# Reading an antibody interface, mutation by mutation

The target is a DUF2511 domain-containing protein from Serratia: MKKILTTVLLTALFFSPVSFAKPPQVIEKSEYKGQWPFSFKEGALQCIKGGAFVLDYDSGKMYALTGLARSIASRVGALPLEPDSEVWLDDPNDPGSKISLSNMTSKALALCDE

The starting binder is an antibody Fv: VH: QVQLQESGPGLVKPSETLSLTCTVSGFSITSDNLHWVRQAPGKGLEWLGVIGPDGDTFYNTPFTSRLTISVDTSKNQFSLKLSSVTAADTAVYYCARGDPSQLAHWGQGTLVTVSS VL: EIVLTQSPDFQSVTPKEKVTITCRASQSVYDNLHWYQQKPDQSPKLLIKHVFILDSGIPSRFSGSGSGTDFTLTINSLEAEDAATYYCQQSYDDPWTFGQGTKLEIK

Predicted starting complex, target first:
Amino acid sequence: MKKILTTVLLTALFFSPVSFAKPPQVIEKSEYKGQWPFSFKEGALQCIKGGAFVLDYDSGKMYALTGLARSIASRVGALPLEPDSEVWLDDPNDPGSKISLSNMTSKALALCDE
Amino acid sequence: QVQLQESGPGLVKPSETLSLTCTVSGFSITSDNLHWVRQAPGKGLEWLGVIGPDGDTFYNTPFTSRLTISVDTSKNQFSLKLSSVTAADTAVYYCARGDPSQLAHWGQGTLVTVSS
Amino acid sequence: EIVLTQSPDFQSVTPKEKVTITCRASQSVYDNLHWYQQKPDQSPKLLIKHVFILDSGIPSRFSGSGSGTDFTLTINSLEAEDAATYYCQQSYDDPWTFGQGTKLEIK
């Protein structure tokens, strides 16, 4: 058992943090497959500190797409995306509902590191 | 017609508390991130901190023990208090509205001199 | 804290010339980089948000480019009123930080 001390040192090296999020992903209404949920036509998805965000290229405003993103929104200059927001479109096929953000949120979260 | 205006004493003695108020108009004070930034004479810009719509505050590291940012919604105002000031705190102080990731609207700034 | 380093610190320029100012971040800020103009005895003025989005009312001679750690502000045909100090600022991580500034003067 004389090599246990060497294994402990190697174990410490294996706990290095995992690297950075992927670059922002541009999204365009004209290229999008499915139902587009935003009032703007072009923007970018981003992962910041594990939270999902969307930047509206028309206004330059960034909105939180996840609960974690909302909790840090003011630190990164984003706003919550409220259901009464004009940025988040109503679903014409389901009165009283908003168009689902689940696909956009999944795309943005895919930019986060594992 | 977004407007921000700083007010408060222009002269503060060392070790005392610097207290400034920003009066805002043209927007709901509870819907935006609100910032304080300062600029020492002849120097660059230094971000002091932010208060968010939920009342959460985040301060630049050197100021965490001395800085308080607060909101008074009944007066459409937010304020800065910086305790235990020294000559190094002499600066022009700006209030600013985030929109939301950047500082889109600024007050005119007010010079605060810390001197005996 | 993320350090933003601007280059040059100072530049003397002739009207109608193209001016380029750079900002380098000590770590990636992705597209969370913004530019301000400050004229003598005035408040800073937002020029460009998120690298390349011009703020309302900003002349089209201003443009921005870059990503990650390296960013550029370009003034395509300098006007006399563009004499000012220019700052980059990042919003990726708190504390928010500014570059040290680049002062442009007209010859």

The light chain meets a target loop at Ala21 to Pro24 and a mostly strand surface that includes Gln46, Ile48 and Leu55, with Tyr57 nearby. The heavy chain covers target Lys61, the helix carrying Ser74 and Arg75, and the loop that follows. Numbering runs sequentially along each chain, not by an antibody scheme.

Every structure and binding outcome here is computed, not measured. Each step mutates the best design so far, the incumbent, and is judged against it.

## Light-chain Asp31→Ile

Relative to the starting design, would light-chain Asp31→Ile be expected to raise or lower binding? Raise it, most likely. Aspartate lies against target Pro24 and hydrogen-bonds to target Gln46. Isoleucine touches both but cannot make that bond, which suggests that shedding the charge is worth more than the bond it costs. This variant becomes the incumbent.

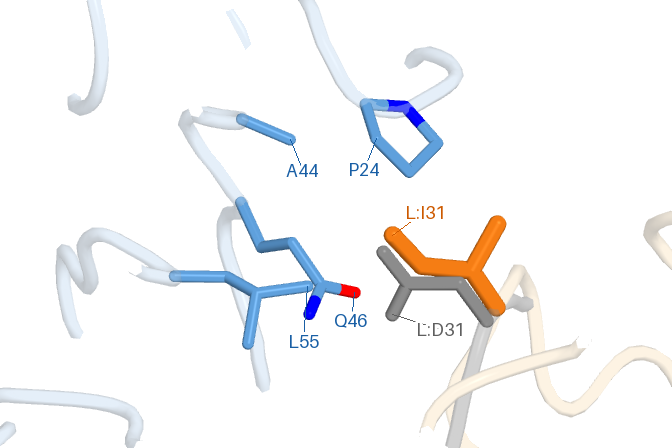
Light-chain Asp31→Ile, with the old side chain gray, the new one orange, and target Pro24, Ala44, Gln46 and Leu55 blue. Only one of the repeated predictions is pictured each time, with dashes for its possible hydrogen bonds; the text follows the consensus of the predictions, so the two can differ.

## Light-chain Ser28→Met/Ser91→Thr

Does the light-chain Ser28→Met/Ser91→Thr variant gain or lose affinity? Neither; predicted affinity is about the same. Position 28 makes no lasting contact in either form, and threonine at 91 only grazes target Arg75 and Val76, as serine does. Light-chain Tyr30 stops resting on target Ala21, at no evident net cost. The incumbent stays.

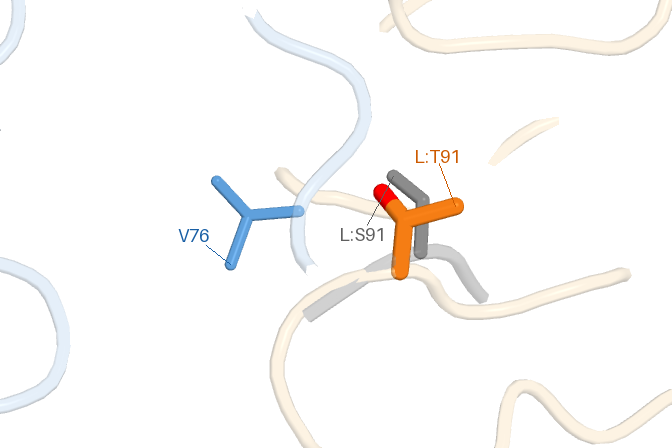
Light-chain Ser91→Thr beside target Val76.

## Light-chain Gln27→Tyr

What is the likely effect of light-chain Gln27→Tyr? No real change is predicted. Glutamine has no stable partner, and tyrosine merely brushes target Phe20, while light-chain Ile53 picks up a contact with target Gly60. A large ring at the rim seems to add little, and the mutation is dropped.

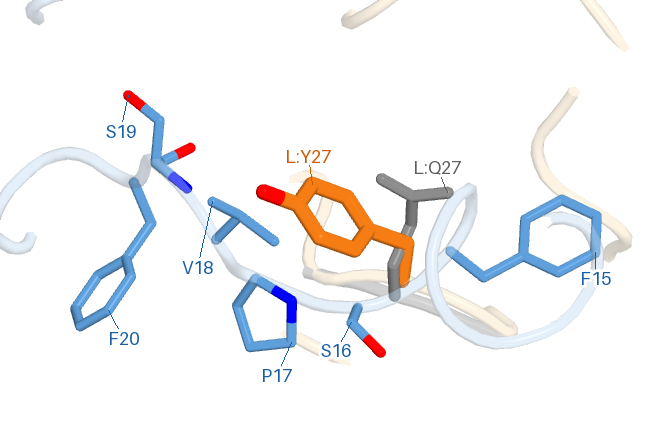
Light-chain Gln27→Tyr with the target stretch from Phe15 to Phe20.

## Light-chain Phe52→Thr

What is the expected outcome of light-chain Phe52→Thr? Probably diminished binding. Phenylalanine leans against target Tyr57, whereas the shorter threonine holds no consistent contact. Losing the surface buried between two aromatic rings is the likely cause, so Phe52 stays.

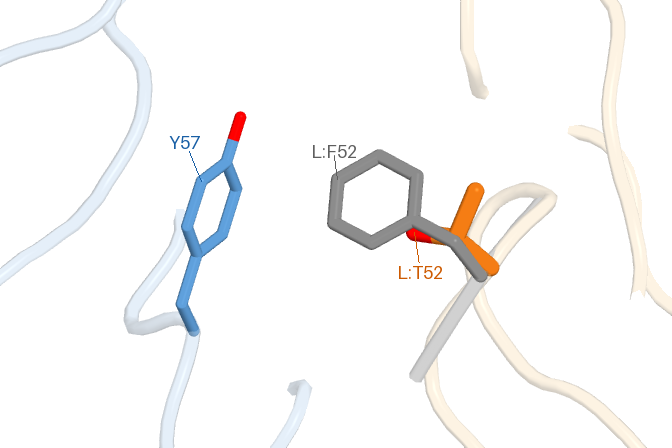
Light-chain Phe52→Thr beside target Tyr57.

## Light-chain Ile31→Asn

Does light-chain Ile31→Asn improve binding, or is it a liability? It is predicted to improve binding. Isoleucine offers only packing against target Pro24 and Gln46; asparagine keeps the proline contact and restores the hydrogen bond to Gln46.

Compare the three residues seen here. Aspartate has the bond and a charge, isoleucine has neither, and asparagine has the bond without the charge. Their order suggests that this spot prefers a neutral hydrogen-bonding partner. Asn31 is carried forward.

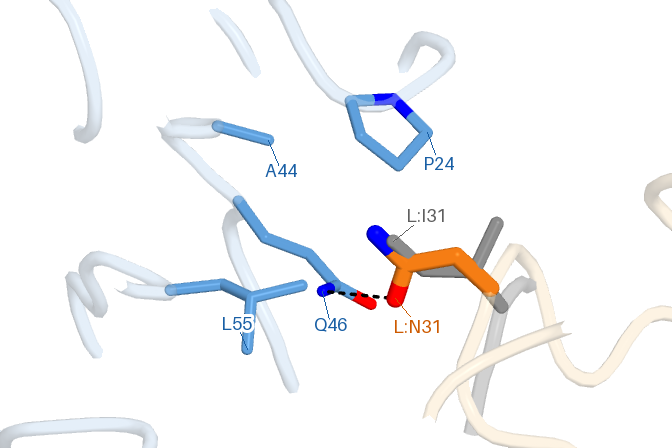
Light-chain Ile31→Asn among target Pro24, Ala44, Gln46 and Leu55.

## Light-chain Asn32→Tyr

Would light-chain Asn32→Tyr, next door, be expected to raise or lower binding? Lower it sharply, most likely. Asn32 also hydrogen-bonds to target Gln46. With tyrosine, the antibody cannot be placed reliably on the target, so there are no new contacts to read. Plausibly the ring does not fit where a compact amide does. We keep the incumbent.

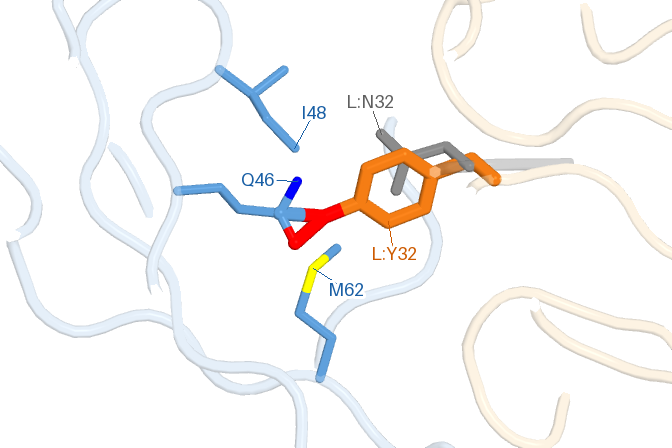
Light-chain Asn32→Tyr with target Gln46, Ile48 and Met62.

## Heavy-chain Phe58→Lys/light-chain His50→Ile

Does the heavy-chain Phe58→Lys/light-chain His50→Ile variant gain or lose affinity? It loses a great deal of predicted affinity. In the incumbent, the phenylalanine rests against target Arg75 and the histidine against target Leu55; the variant has no trustworthy bound arrangement. Lysine might repel the arginine, or isoleucine might fit poorly where a flat ring sat, but we cannot divide the blame. Neither is kept.

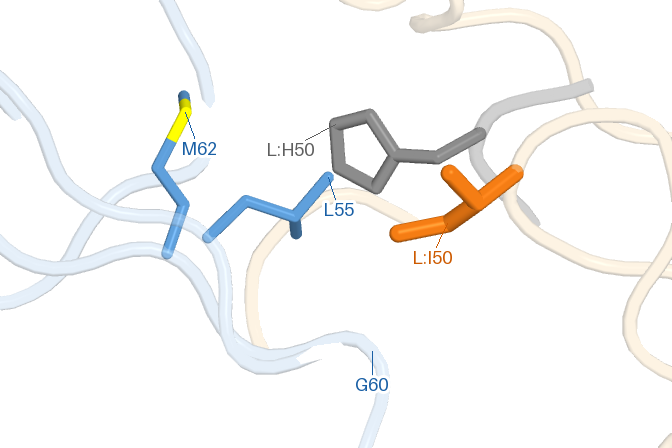
Light-chain His50→Ile with target Leu55, Gly60 and Met62.

## Light-chain Ile53→Tyr

What is the likely effect of light-chain Ile53→Tyr? A large loss in predicted binding. Isoleucine nestles against target Tyr57 and Gly60, and with tyrosine the modelled complex becomes uncertain. Contact with a glycine means a close approach to the backbone, so there may be no room for a longer side chain. Isoleucine remains.

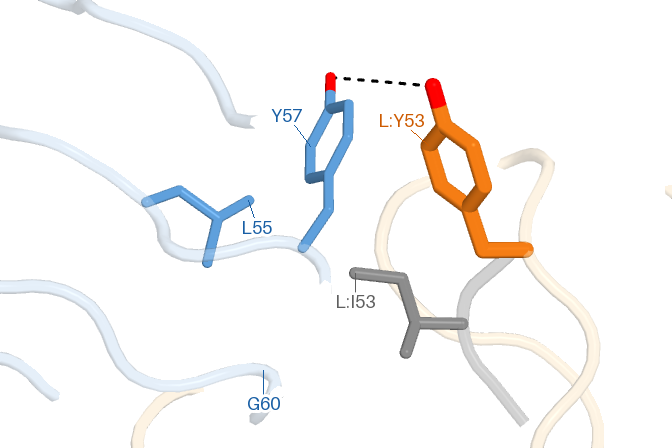
Light-chain Ile53→Tyr near target Leu55, Tyr57 and Gly60.

## Light-chain Ser91→Glu

What should we expect from light-chain Ser91→Glu? Binding is predicted to be greatly diminished. Serine only skims target Arg75 and Val76, yet glutamate leaves no dependable picture of the complex. A lightly engaged residue may still occupy a tight space, where extra length and a buried charge would both be costly. The incumbent stands.

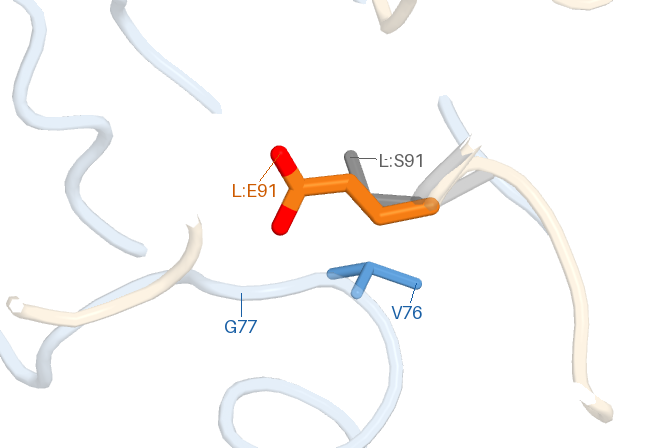
Light-chain Ser91→Glu beside target Val76 and Gly77.

## Heavy-chain Asp99→Ala

Does heavy-chain Asp99→Ala help binding, or is it a liability? It helps, by prediction. Aspartate forms a salt bridge with target Lys61, while alanine has no persistent contact; elsewhere, light-chain Asp94 comes to lie against target Arg75.

The contacts do not fully explain the gain. One possibility is that the salt bridge never repays the cost of stripping water from the aspartate. Ala99 joins the incumbent.

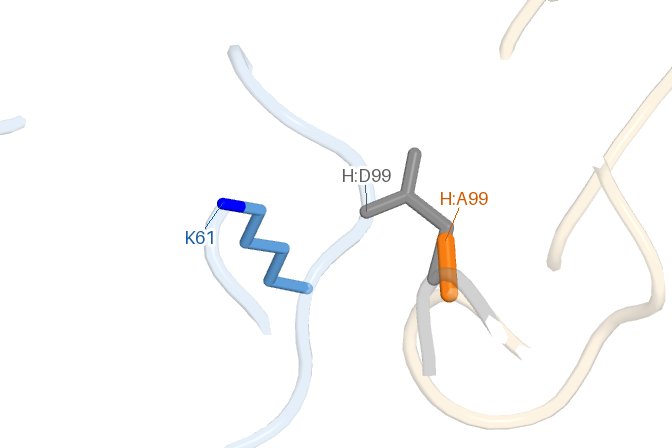
Heavy-chain Asp99→Ala with target Lys61.

## Light-chain Tyr92→Phe

Relative to this incumbent, would light-chain Tyr92→Phe be expected to raise or lower binding? Neither; it would likely leave binding unchanged. Both rings sit against target Ile48, so the hydroxyl that distinguishes them appears dispensable. With no advantage to the swap, Tyr92 stays.

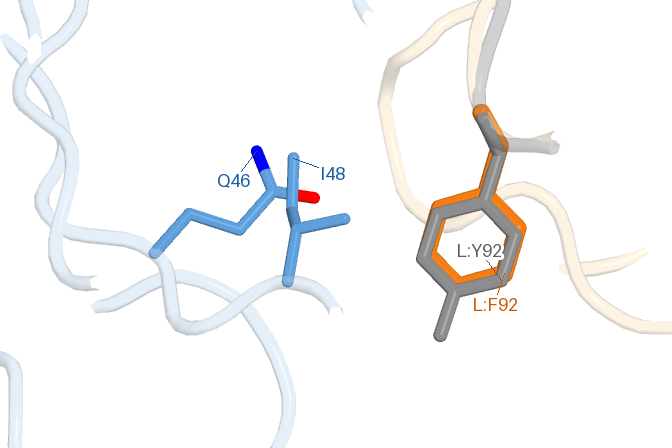
Light-chain Tyr92→Phe near target Gln46 and Ile48.

## Light-chain Tyr30→His

Does the light-chain Tyr30→His variant gain or lose affinity? Neither; computed affinity holds about level. Tyrosine touches target Ala21 and Pro24 and hydrogen-bonds to the Ala21 backbone. Histidine keeps the proline contact and bonds to target Gln46 instead. It looks like an even trade, and the incumbent is retained.

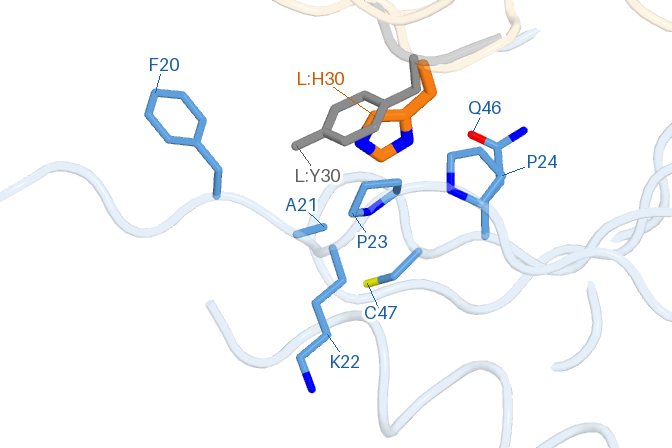
Light-chain Tyr30→His with target Phe20 to Pro24, Gln46 and Cys47.

## Light-chain Asp94→Asn

What is the likely effect of light-chain Asp94→Asn? A steep fall in predicted binding. In the incumbent, aspartate lies against target Arg75 and forms a salt bridge with it; asparagine, similar in shape but neutral, hardly reaches it.

The change spreads. Heavy-chain Phe58 loses its packing with target Arg75, heavy-chain Pro100 with target Lys61, and light-chain Trp96 with target Gly77. Pro100 now meets Gly77, and heavy-chain Asn33 bonds to the target Ser74 backbone, but these gains evidently fall short. The charge pair seems to organize its neighbourhood, and Asp94 stays.

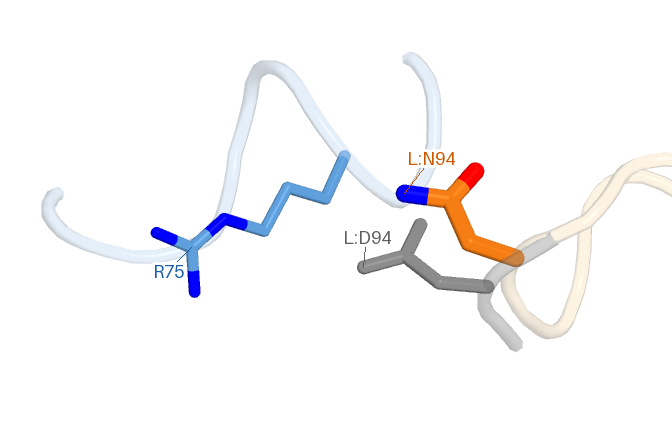
Light-chain Asp94→Asn beside target Arg75.

## Heavy-chain Asn33→His/Pro53→Ile

What is the expected outcome of heavy-chain Asn33→His/Pro53→Ile? Probably improved binding. Histidine stays against target Ser74 but exchanges asparagine's hydrogen bond to that residue for one to the target Ala78 backbone. Where proline only grazes Ser74, isoleucine settles against target Pro80.

Two heavy-chain neighbours also engage: Asp54 forms a salt bridge with target Arg70, and Asp56 hydrogen-bonds to target Ser74. A broader grip on the helix and its following loop may explain the gain, though neither mutation can be credited alone. Both are carried forward.

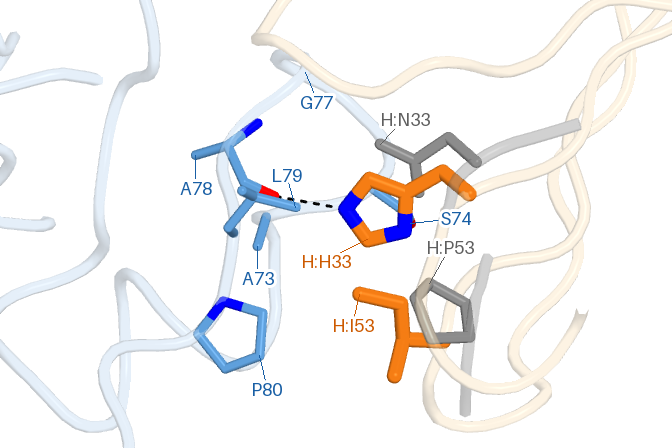
Heavy-chain Asn33→His/Pro53→Ile with target Ala73, Ser74 and Gly77 to Pro80.

## Light-chain Tyr30→Trp

Does light-chain Tyr30→Trp improve binding, or is it a liability? Neither; it is predicted to be neutral. Tryptophan still covers target Pro23 and Pro24 but gives up tyrosine's contacts with target Ala21. Light-chain Asn31 leaves Pro24, and heavy-chain Asp54 and Asp56 lose their new bonds. The contacts do not show why this costs so little. Tyr30 remains.

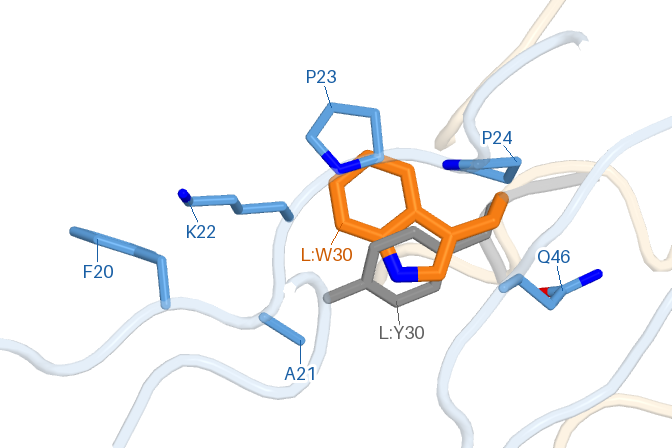
Light-chain Tyr30→Trp with target Phe20 to Pro24 and Gln46.

## Light-chain Ser91→Leu

Would light-chain Ser91→Leu be expected to raise or lower binding? Lower it greatly, most likely. Serine skims target Arg75 and Val76, leucine only Val76. Heavy-chain Asp54 and Asp56 lose their bonds to target Arg70 and Ser74, and light-chain Tyr30 no longer rests on target Ala21.

Recall that threonine is tolerated here, in a double mutant, while glutamate is not. Since uncharged leucine also fares badly, size seems the common problem. We keep serine.

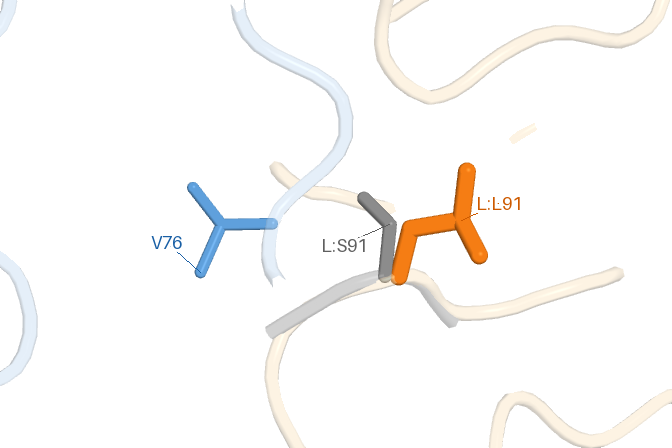
Light-chain Ser91→Leu beside target Val76.

## Heavy-chain Phe58→Asp/Ser101→Gln

Does the heavy-chain Phe58→Asp/Ser101→Gln variant gain or lose affinity? It loses predicted affinity. Aspartate contacts target Arg75, as phenylalanine does. Glutamine replaces serine's glancing contacts with packing and a backbone-to-backbone hydrogen bond at target Gly77.

Around them, partners reshuffle. Heavy-chain Asp56 trades target Ser74 for a salt bridge with Arg75, light-chain Asp94 switches its bridge from Arg75 to target Lys49, and heavy-chain Asp54 loses target Arg70. The added acid may upset this network, but the two mutations are not tested separately. The incumbent holds.

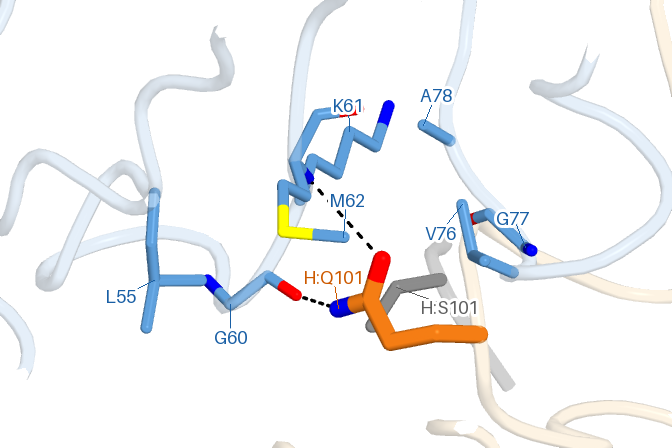
Heavy-chain Ser101→Gln with target Leu55, Gly60 to Met62, and Val76 to Ala78.

## The resulting design and what the target asks for

The best design overall carries light-chain Asp31→Asn and heavy-chain Asn33→His/Pro53→Ile/Asp99→Ala. Its interface is modelled with confidence, and it is predicted to bind far better than the start.

Its sequence is: VH: QVQLQESGPGLVKPSETLSLTCTVSGFSITSDHLHWVRQAPGKGLEWLGVIGIDGDTFYNTPFTSRLTISVDTSKNQFSLKLSSVTAADTAVYYCARGAPSQLAHWGQGTLVTVSS VL: EIVLTQSPDFQSVTPKEKVTITCRASQSVYNNLHWYQQKPDQSPKLLIKHVFILDSGIPSRFSGSGSGTDFTLTINSLEAEDAATYYCQQSYDDPWTFGQGTKLEIK

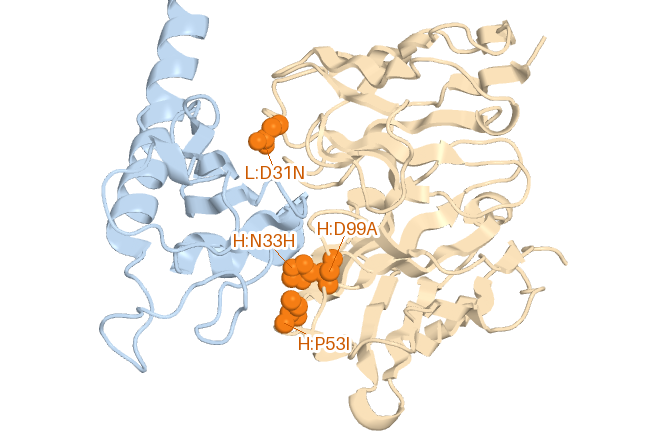
The whole final complex, with the target pale blue, the binder pale orange, and side chains that differ from the start as orange spheres.

Around target Gln46, the predictions favor compact, neutral hydrogen-bonding residues: asparagine at light-chain 31 and 32. At target Tyr57 they favor nonpolar packing from light-chain Phe52 and Ile53. At target Arg75 they favor the negative charge of light-chain Asp94, with light-chain Trp96 and heavy-chain Phe58 alongside. Heavy-chain His33 and Ile53, as a pair, suit the stretch from target Ser74 to Pro80. Light-chain 30 and 92 are more forgiving, accepting each aromatic ring tried.

The predictions disfavor tyrosine at light-chain 32 or 53, the loss of the ring at light-chain 52, and anything much larger than serine at light-chain 91. They also favor judging each charge by its setting: keep the aspartate at light-chain 94, but avoid it at light-chain 31 and heavy-chain 99, even though it finds a partner in all three places.